A helical tyrosine, touched by both antibody chains, marks the binding site on this HEPN domain-containing protein. The rest of the site mixes acidic side chains with nonpolar ones.

Target: MNEFEICLKERKIVKIKPSIEMIKKEIKNAEYDLARSKESLSKKDYKWASIQAYYSMFHSAKALVLNKGYREKSHYCLLVALRELYIKTDELDKESADDFEMCMDIRQEADYGLTYSSRSAELSVKAAEKLLEAAKSILDKKTLE

Starting antibody Fv: VH: QVQLQESGPGLVKPSETLSLTCTVSGFSSYYLVIHWVRQAPGKGLEWLGVIYDIGIANYNTPFTSRLTISVDTSKNQFSLKLSSVTAADTAVYYCARKSSGIFDHWGQGTLVTVSS VL: EIVLTQSPDFQSVTPKEKVTITCRASQSVDDELHWYQQKPDQSPKLLIKHIFILQSGIPSRFSGSGSGTDFTLTINSLEAEDAATYYCQQSQNGGRTFGQGTKLEIK

The predicted pose of the binder on its target:
Amino acid sequence: MNEFEICLKERKIVKIKPSIEMIKKEIKNAEYDLARSKESLSKKDYKWASIQAYYSMFHSAKALVLNKGYREKSHYCLLVALRELYIKTDELDKESADDFEMCMDIRQEADYGLTYSSRSAELSVKAAEKLLEAAKSILDKKTLE
Amino acid sequence: QVQLQESGPGLVKPSETLSLTCTVSGFSSYYLVIHWVRQAPGKGLEWLGVIYDIGIANYNTPFTSRLTISVDTSKNQFSLKLSSVTAADTAVYYCARKSSGIFDHWGQGTLVTVSS
Amino acid sequence: EIVLTQSPDFQSVTPKEKVTITCRASQSVDDELHWYQQKPDQSPKLLIKHIFILQSGIPSRFSGSGSGTDFTLTINSLEAEDAATYYCQQSQNGGRTFGQGTKLEIK
């Protein structure tokens, strides 16, 4: 039983009939968080920029997983769903899921007082921007079909 | 696949500095995140700290004054230095790779004994 | 800081028995609770991640359950090779804390 099937069995991923409004809301949330992350980066608030970039990626991933008829109940099972539904099928570059995983690790360090650098914040914001653009491209393609 | 190997002297005198190296091979395009964990004989696992391959480190609170973790990214080598050691620092020292909150790859460990 | 308390500290067990080990967190760790097996003179080995996800190559007799603050590792039919020390570990809040360990020995 692979990890996606385990997440389903344990109800950390559930099947759902998504509305287009649910998907659009997640994309709007991803756009909002990305814009805030860029603002935080310009103000040299590297911790906040990194956290906001992660949540932009989180919302982009949720939109993609909703598009396949699923909803996550945990951060880890969202990553599992993204890999199964989009990476395994070559619909999304493996690097996008790997960057999401790294940013998830960085978010987990936030409460421990990790000192964030401009470079780690810049990489996080760039990764979030790339994933959002990929998510929009995938979702727009389905809408046209 | 990822492989980790600890190296360093097995015996260190009290009040001196314990110095270890972790060499990492077999990784792919990920950013490399290395943790140090130790285990005193007959005791449990104790997390010491983390380093990202961009050189940012963070330390467990009891060790913030004595512990330095560093990286040489050109060699994929991660170093640990623990100053002012006592017999309480006698332990097996591990380096471990973290992904998604877990330690999925561990080195074999190296025993460091602090003794006169 | 999050403290993980395992129970029991030690258990002498008979092959084919069902064995249960618990881990209690001082505050919620959501699904960020993981289990490691350590055999004598070996490095820790990841057994279960995120409460219930078995690592590749781990026998199906191992299972994990729980939520929030109370977690359980179960070995449904103990084998002699399962004699080891087991650790829980949390990754919710920056800290990388381990439980104190549970040692299983064969009678």

All structures and outcomes here are computed, not measured: each effect comes from comparing the scores of predicted interfaces. Binder residues are marked HC (heavy chain) or LC (light chain), unmarked residues are the target's, and numbering is sequential along each chain. Each round modifies the template, the best design so far.

Round 1 makes the replacements HC Y52F and HC I56N, and predicted affinity is higher. Without its hydroxyl, the HC 52 ring keeps E109 and L114 and also rests against D105 and I106. HC N56 trades the isoleucine's contacts with T115 and S117 for packing on L114 and a hydrogen bond to S120. Either the broader packing or the polar pairing could be responsible, and both replacements enter the template.

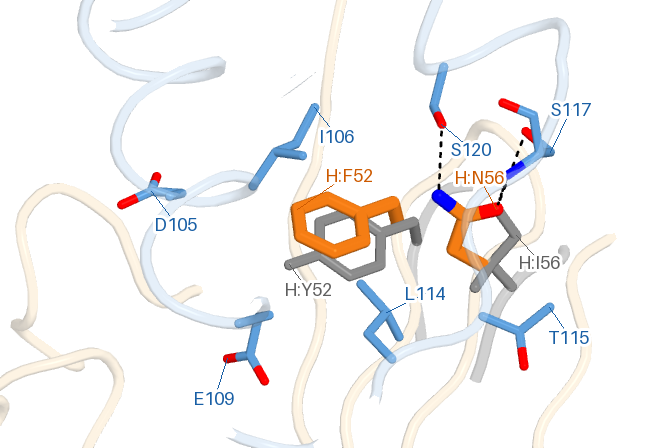
HC Y52F and HC I56N near I106, E109, L114 and S120, with old side chains gray, new ones orange and target residues blue. Each close-up shows one of several predicted models, with close polar atoms joined by dashes; the discussion ignores those that don't recur across predictions.

Round 2 pairs LC I53K with LC R96F and is strongly disfavored by the calculation. In the template, LC I53 lies against E3, I6 and Y76, while LC R96 forms a salt bridge with E109 and touches Y112. The variant cannot be placed reliably on the target, so there are no new contacts to explain the loss.

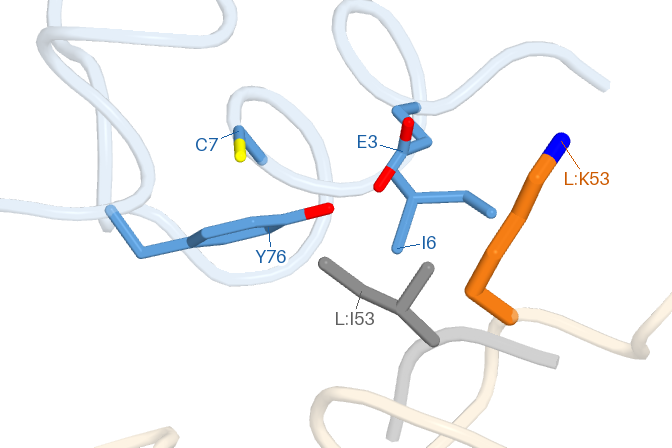
LC I53K beside target E3, I6, C7 and Y76.

With HC Y31L in round 3, the modelled interaction is essentially unchanged. Leucine keeps the contact with M102 and adds I106. Elsewhere, HC S99 gains a hydrogen bond to D105 and HC I54 leaves S120. An aromatic ring seems dispensable here, but a tie leaves the template as it is.

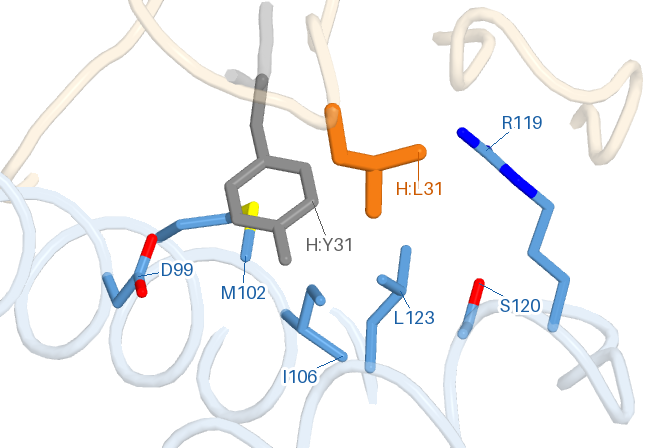
HC Y31L near target M102 and I106.

Round 4 tries LC S91G, and predicted affinity holds level. Serine and glycine both only graze Q108, so the hydroxyl probably contributes little.

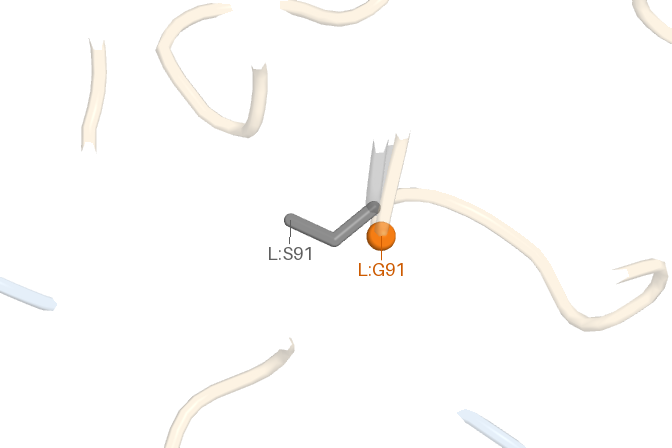
LC S91G, with no target residue close enough to draw.

In round 5, LC D31E and LC K49V give a design expected to be a much weaker binder. The longer acid exchanges a hydrogen bond to S74 for a salt bridge with K12. Valine still touches Y76 but loses the framework lysine's salt bridge to E3 and hydrogen bond to Y76. New contacts from LC Q55 to E3 and HC I54 to L123 do not compensate. Losing the lysine's charged tip is a plausible cause, though neither replacement is tested alone.

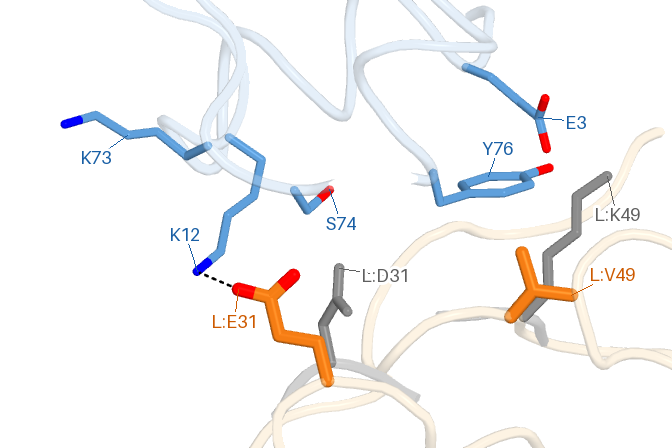
LC D31E and LC K49V among target E3, K12, S74 and Y76.

Round 6 combines HC Y30V and LC G94D, and the calculation has no clear preference. Valine gives up the tyrosine's packing and hydrogen bond with E95, while the aspartate settles against Y112 and the LC S91 backbone bonds to Q108. These effects may cancel, or each may be small.

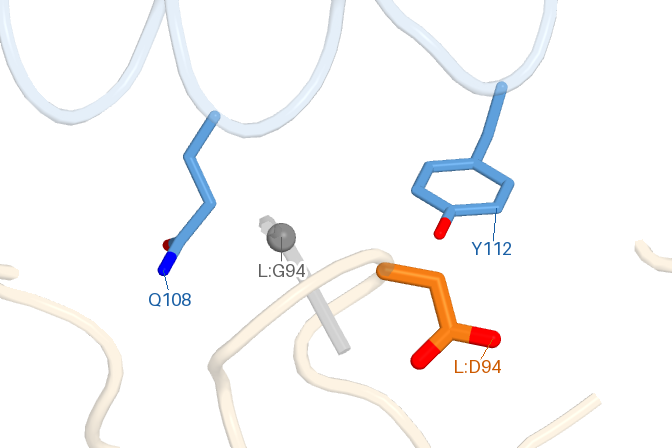
LC G94D next to target Q108 and Y112.

HC H35W, in round 7, is about equal to the template by the score. The larger ring presses against E109, which histidine hardly reaches, and LC N93 gains a hydrogen bond to Y112. The extra contact brings no evident benefit, so histidine stays.

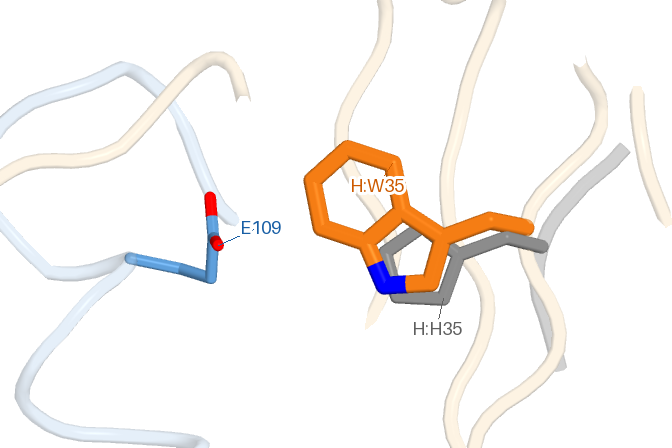
HC H35W with target E109.

Round 8 introduces HC N56Q and LC R96Y, leaving predicted affinity much the same. Glutamine keeps the hydrogen bond to S120 but shifts from L114 to T115 and Y116. Tyrosine meets E109 with a hydrogen bond and packing in place of the salt bridge. HC F52 also loses L114, and HC K98 bonds to Q108. In this combination, a neutral donor appears to be an adequate partner for E109. Neither replacement is kept.

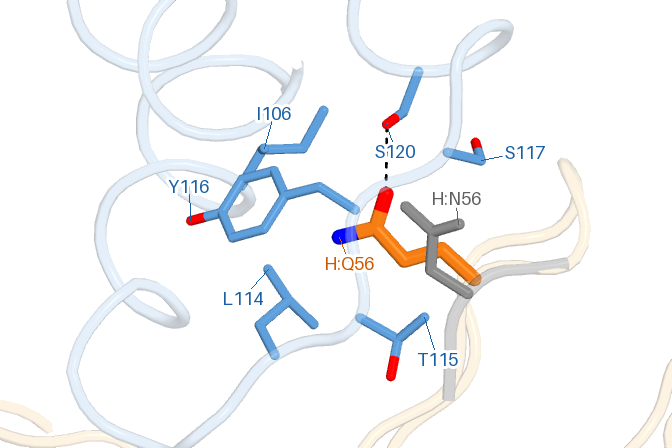
HC N56Q near target L114, T115, Y116 and S120.

With HC S100E and HC G101N in round 9, the modelled interaction gets far weaker. The small serine fits against Y76 and hydrogen bonds to E101 and, through its backbone, D105. Glutamate finds a salt bridge with R83 and still contacts E101, but it loses Y76 and D105 and brings its charge near E3. Asparagine adds a hydrogen bond to Q108, while LC F52 loses K12. Repulsion or crowding in this CDR-H3 segment may outweigh the new bonds.

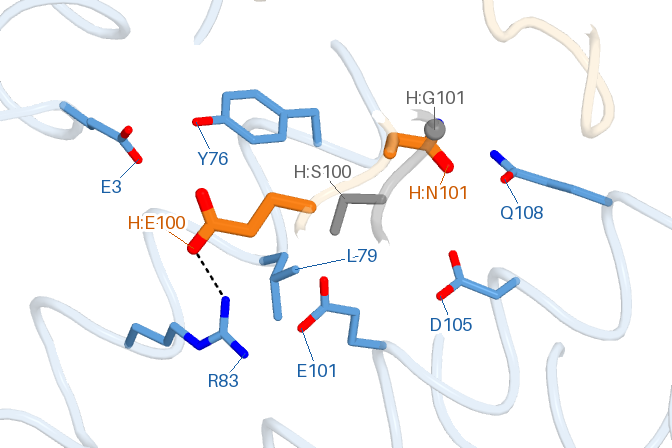
HC S100E and HC G101N among target E3, Y76, R83, E101, D105 and Q108.

Round 10 tests HC Y31V with LC D31Y, and the pair is inferior by the score. Valine retains M102, whereas the new tyrosine merely leans on S74, where aspartate makes a hydrogen bond. Added packing of HC N56 on T115 and HC N58 on Y112 does not offset the loss. Since HC 31 tolerates leucine, the missing S74 bond is the likelier cause, although valine may also be too short.

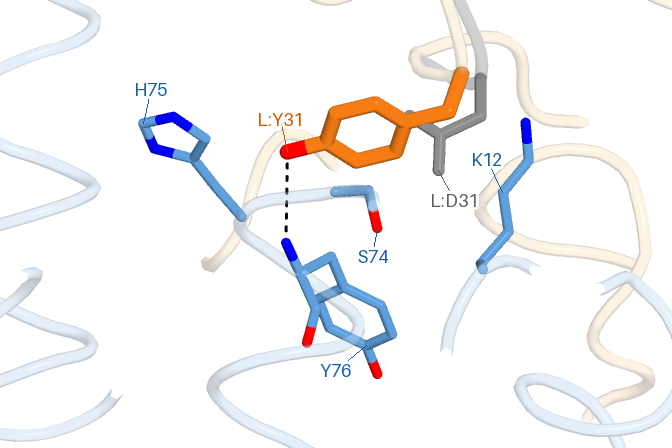
LC D31Y beside target K12, S74, H75 and Y76.

In round 11, LC N93D is neither favored nor disfavored by the calculation. Asparagine only skims R107, Q108, D111 and Y112. Aspartate rests on Y112, and the LC S91 backbone bonds to Q108, but the new negative charge near D111 may cancel any gain.

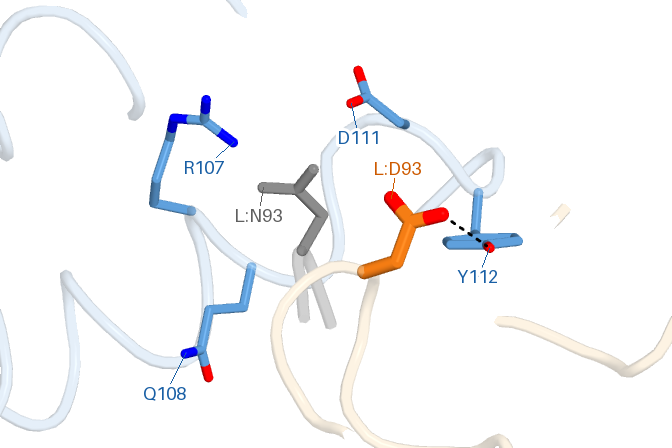
LC N93D near target R107, Q108, D111 and Y112.

Round 12 makes LC K49D and LC I53L, and predicted affinity is far lower. Leucine preserves the contacts with E3, I6 and Y76. Aspartate, however, loses the bond to Y76 and faces E3 with a like charge, and the salt bridge from LC R96 to E109 also disappears. Read alongside round 5, this points to LC K49 as an important partner for the acidic surface.

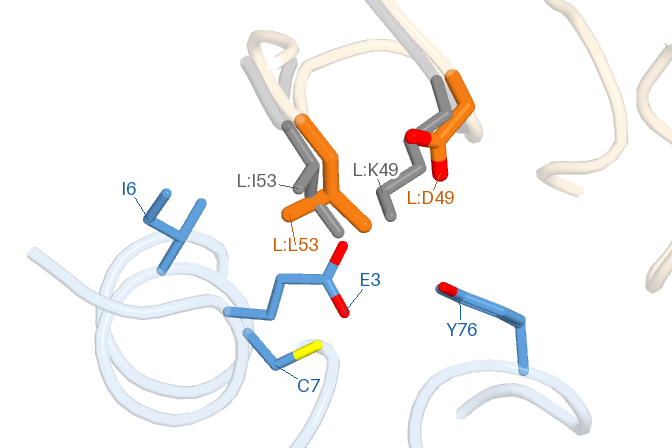
LC K49D and LC I53L with target E3, I6, C7 and Y76.

Round 13 brings HC I54L and HC K98N, and the modelled interaction gets stronger. Leucine keeps the isoleucine's contact with S120, extends to R119 and makes a backbone hydrogen bond to S117. HC 98 only brushes D105 before and after. LC E32 gains a bond to Q108, while LC I53 loses I6 and LC R96 loses Y112. The contacts suggest a better seated CDR-H2, but the two effects cannot be separated. Both replacements join the template.

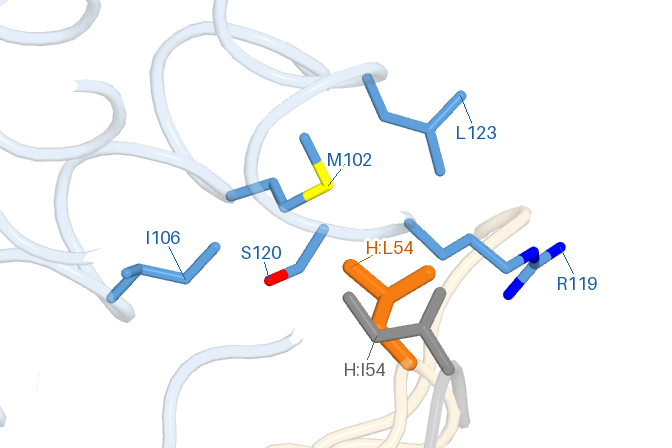
HC I54L near target M102, R119, S120 and L123.

LC N93S, in round 14, is expected to bind about as well as the template. The shorter serine draws back from D111, LC G94 loses a backbone bond to Q108, and LC I53 regains I6. As in round 11, little seems to depend on this side chain.

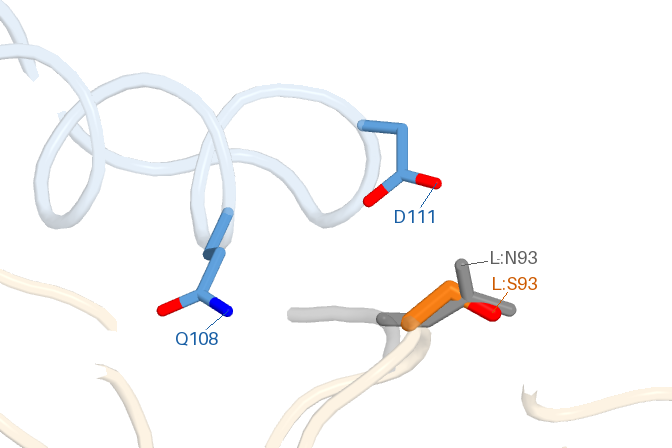
LC N93S beside target Q108 and D111.

Round 15 tries HC A57L, which is superior by the score. The backbone-to-backbone hydrogen bond with T115 persists, another bond to T115 goes, and the leucine side chain gains no target contact. Its neighbor HC N56 switches a hydrogen bond from the T115 backbone to S117, and the HC G101 backbone bonds to Q108. The benefit may be indirect, through a shift in the loop, as the leucine's own contacts do not explain it. It is carried forward.

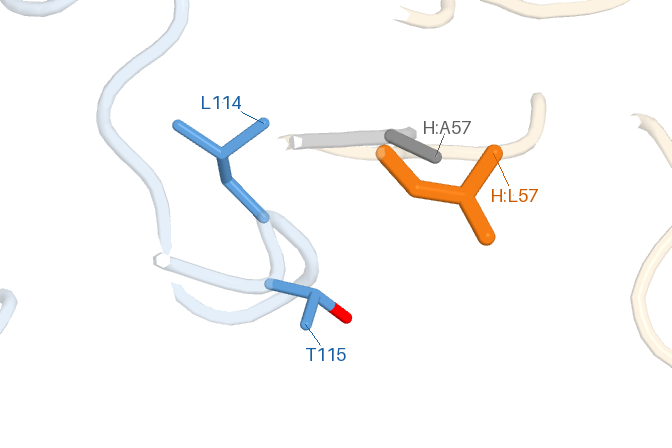
HC A57L alongside target L114 and T115.

In round 16, LC F52M leaves predicted affinity about where it was. Methionine covers I6, E10 and K12 as phenylalanine does, and LC G94 gains a backbone bond to A110. A flexible nonpolar chain apparently serves as well as the ring, which is retained.

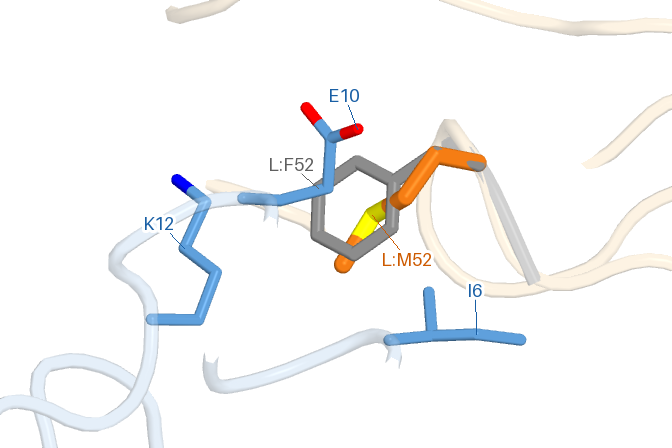
LC F52M with target I6, E10 and K12.

Round 17 tests LC G94R, and the score shows no real difference. Glycine scarcely meets Q108 and E109, while arginine lies against Y112, as aspartate does in round 6. Charge seems to matter little here, and glycine stays.

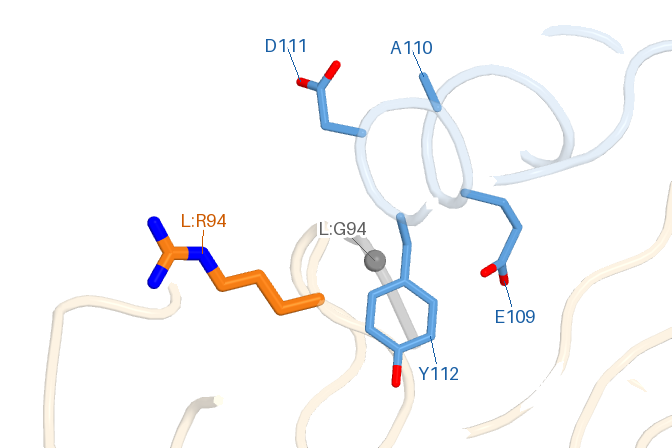
LC G94R near target E109, A110, D111 and Y112.

The best design is the template from round 15, carrying HC Y52F, I54L, I56N, A57L and K98N. Its interface is predicted with confidence, and it is expected to be a much stronger binder than the starting Fv.

Final design: VH: QVQLQESGPGLVKPSETLSLTCTVSGFSSYYLVIHWVRQAPGKGLEWLGVIFDLGNLNYNTPFTSRLTISVDTSKNQFSLKLSSVTAADTAVYYCARNSSGIFDHWGQGTLVTVSS VL: EIVLTQSPDFQSVTPKEKVTITCRASQSVDDELHWYQQKPDQSPKLLIKHIFILQSGIPSRFSGSGSGTDFTLTINSLEAEDAATYYCQQSQNGGRTFGQGTKLEIK

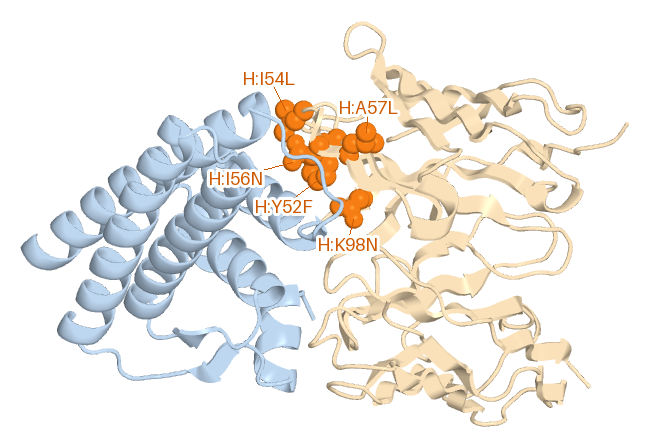
The final complex, with the target pale blue, the binder pale orange and side chains that differ from the start as orange spheres.

Against this target, the predictions favor a CDR-H2 that combines nonpolar packing with neutral hydrogen bonding. HC F52 covers D105, I106 and E109, HC L54 covers M102, S120 and L123, the HC N56 amide bonds to S117 and S120, and HC L57 pairs its backbone with T115. Nearby, M102 accepts tyrosine or leucine at HC 31. In CDR-H3, the predictions favor small, uncharged residues, with HC N98, S99, S100 and G101 supplying hydrogen bonds to E101, D105 and Q108 in the final model.

On the light chain, they favor lysine at LC 49 for E3 and Y76, aspartate at LC 31 for S74, nonpolar side chains at LC 52 and 53 over I6, and a hydrogen bond donor such as arginine at LC 96 for E109. Most of these preferences are inferred from paired replacements. The changes tried at LC 91, 93 and 94 offer little. The calculations argue against removing the polar partners of E3, S74 and Y76, enlarging HC 100 and 101 together, or placing an acid near E3.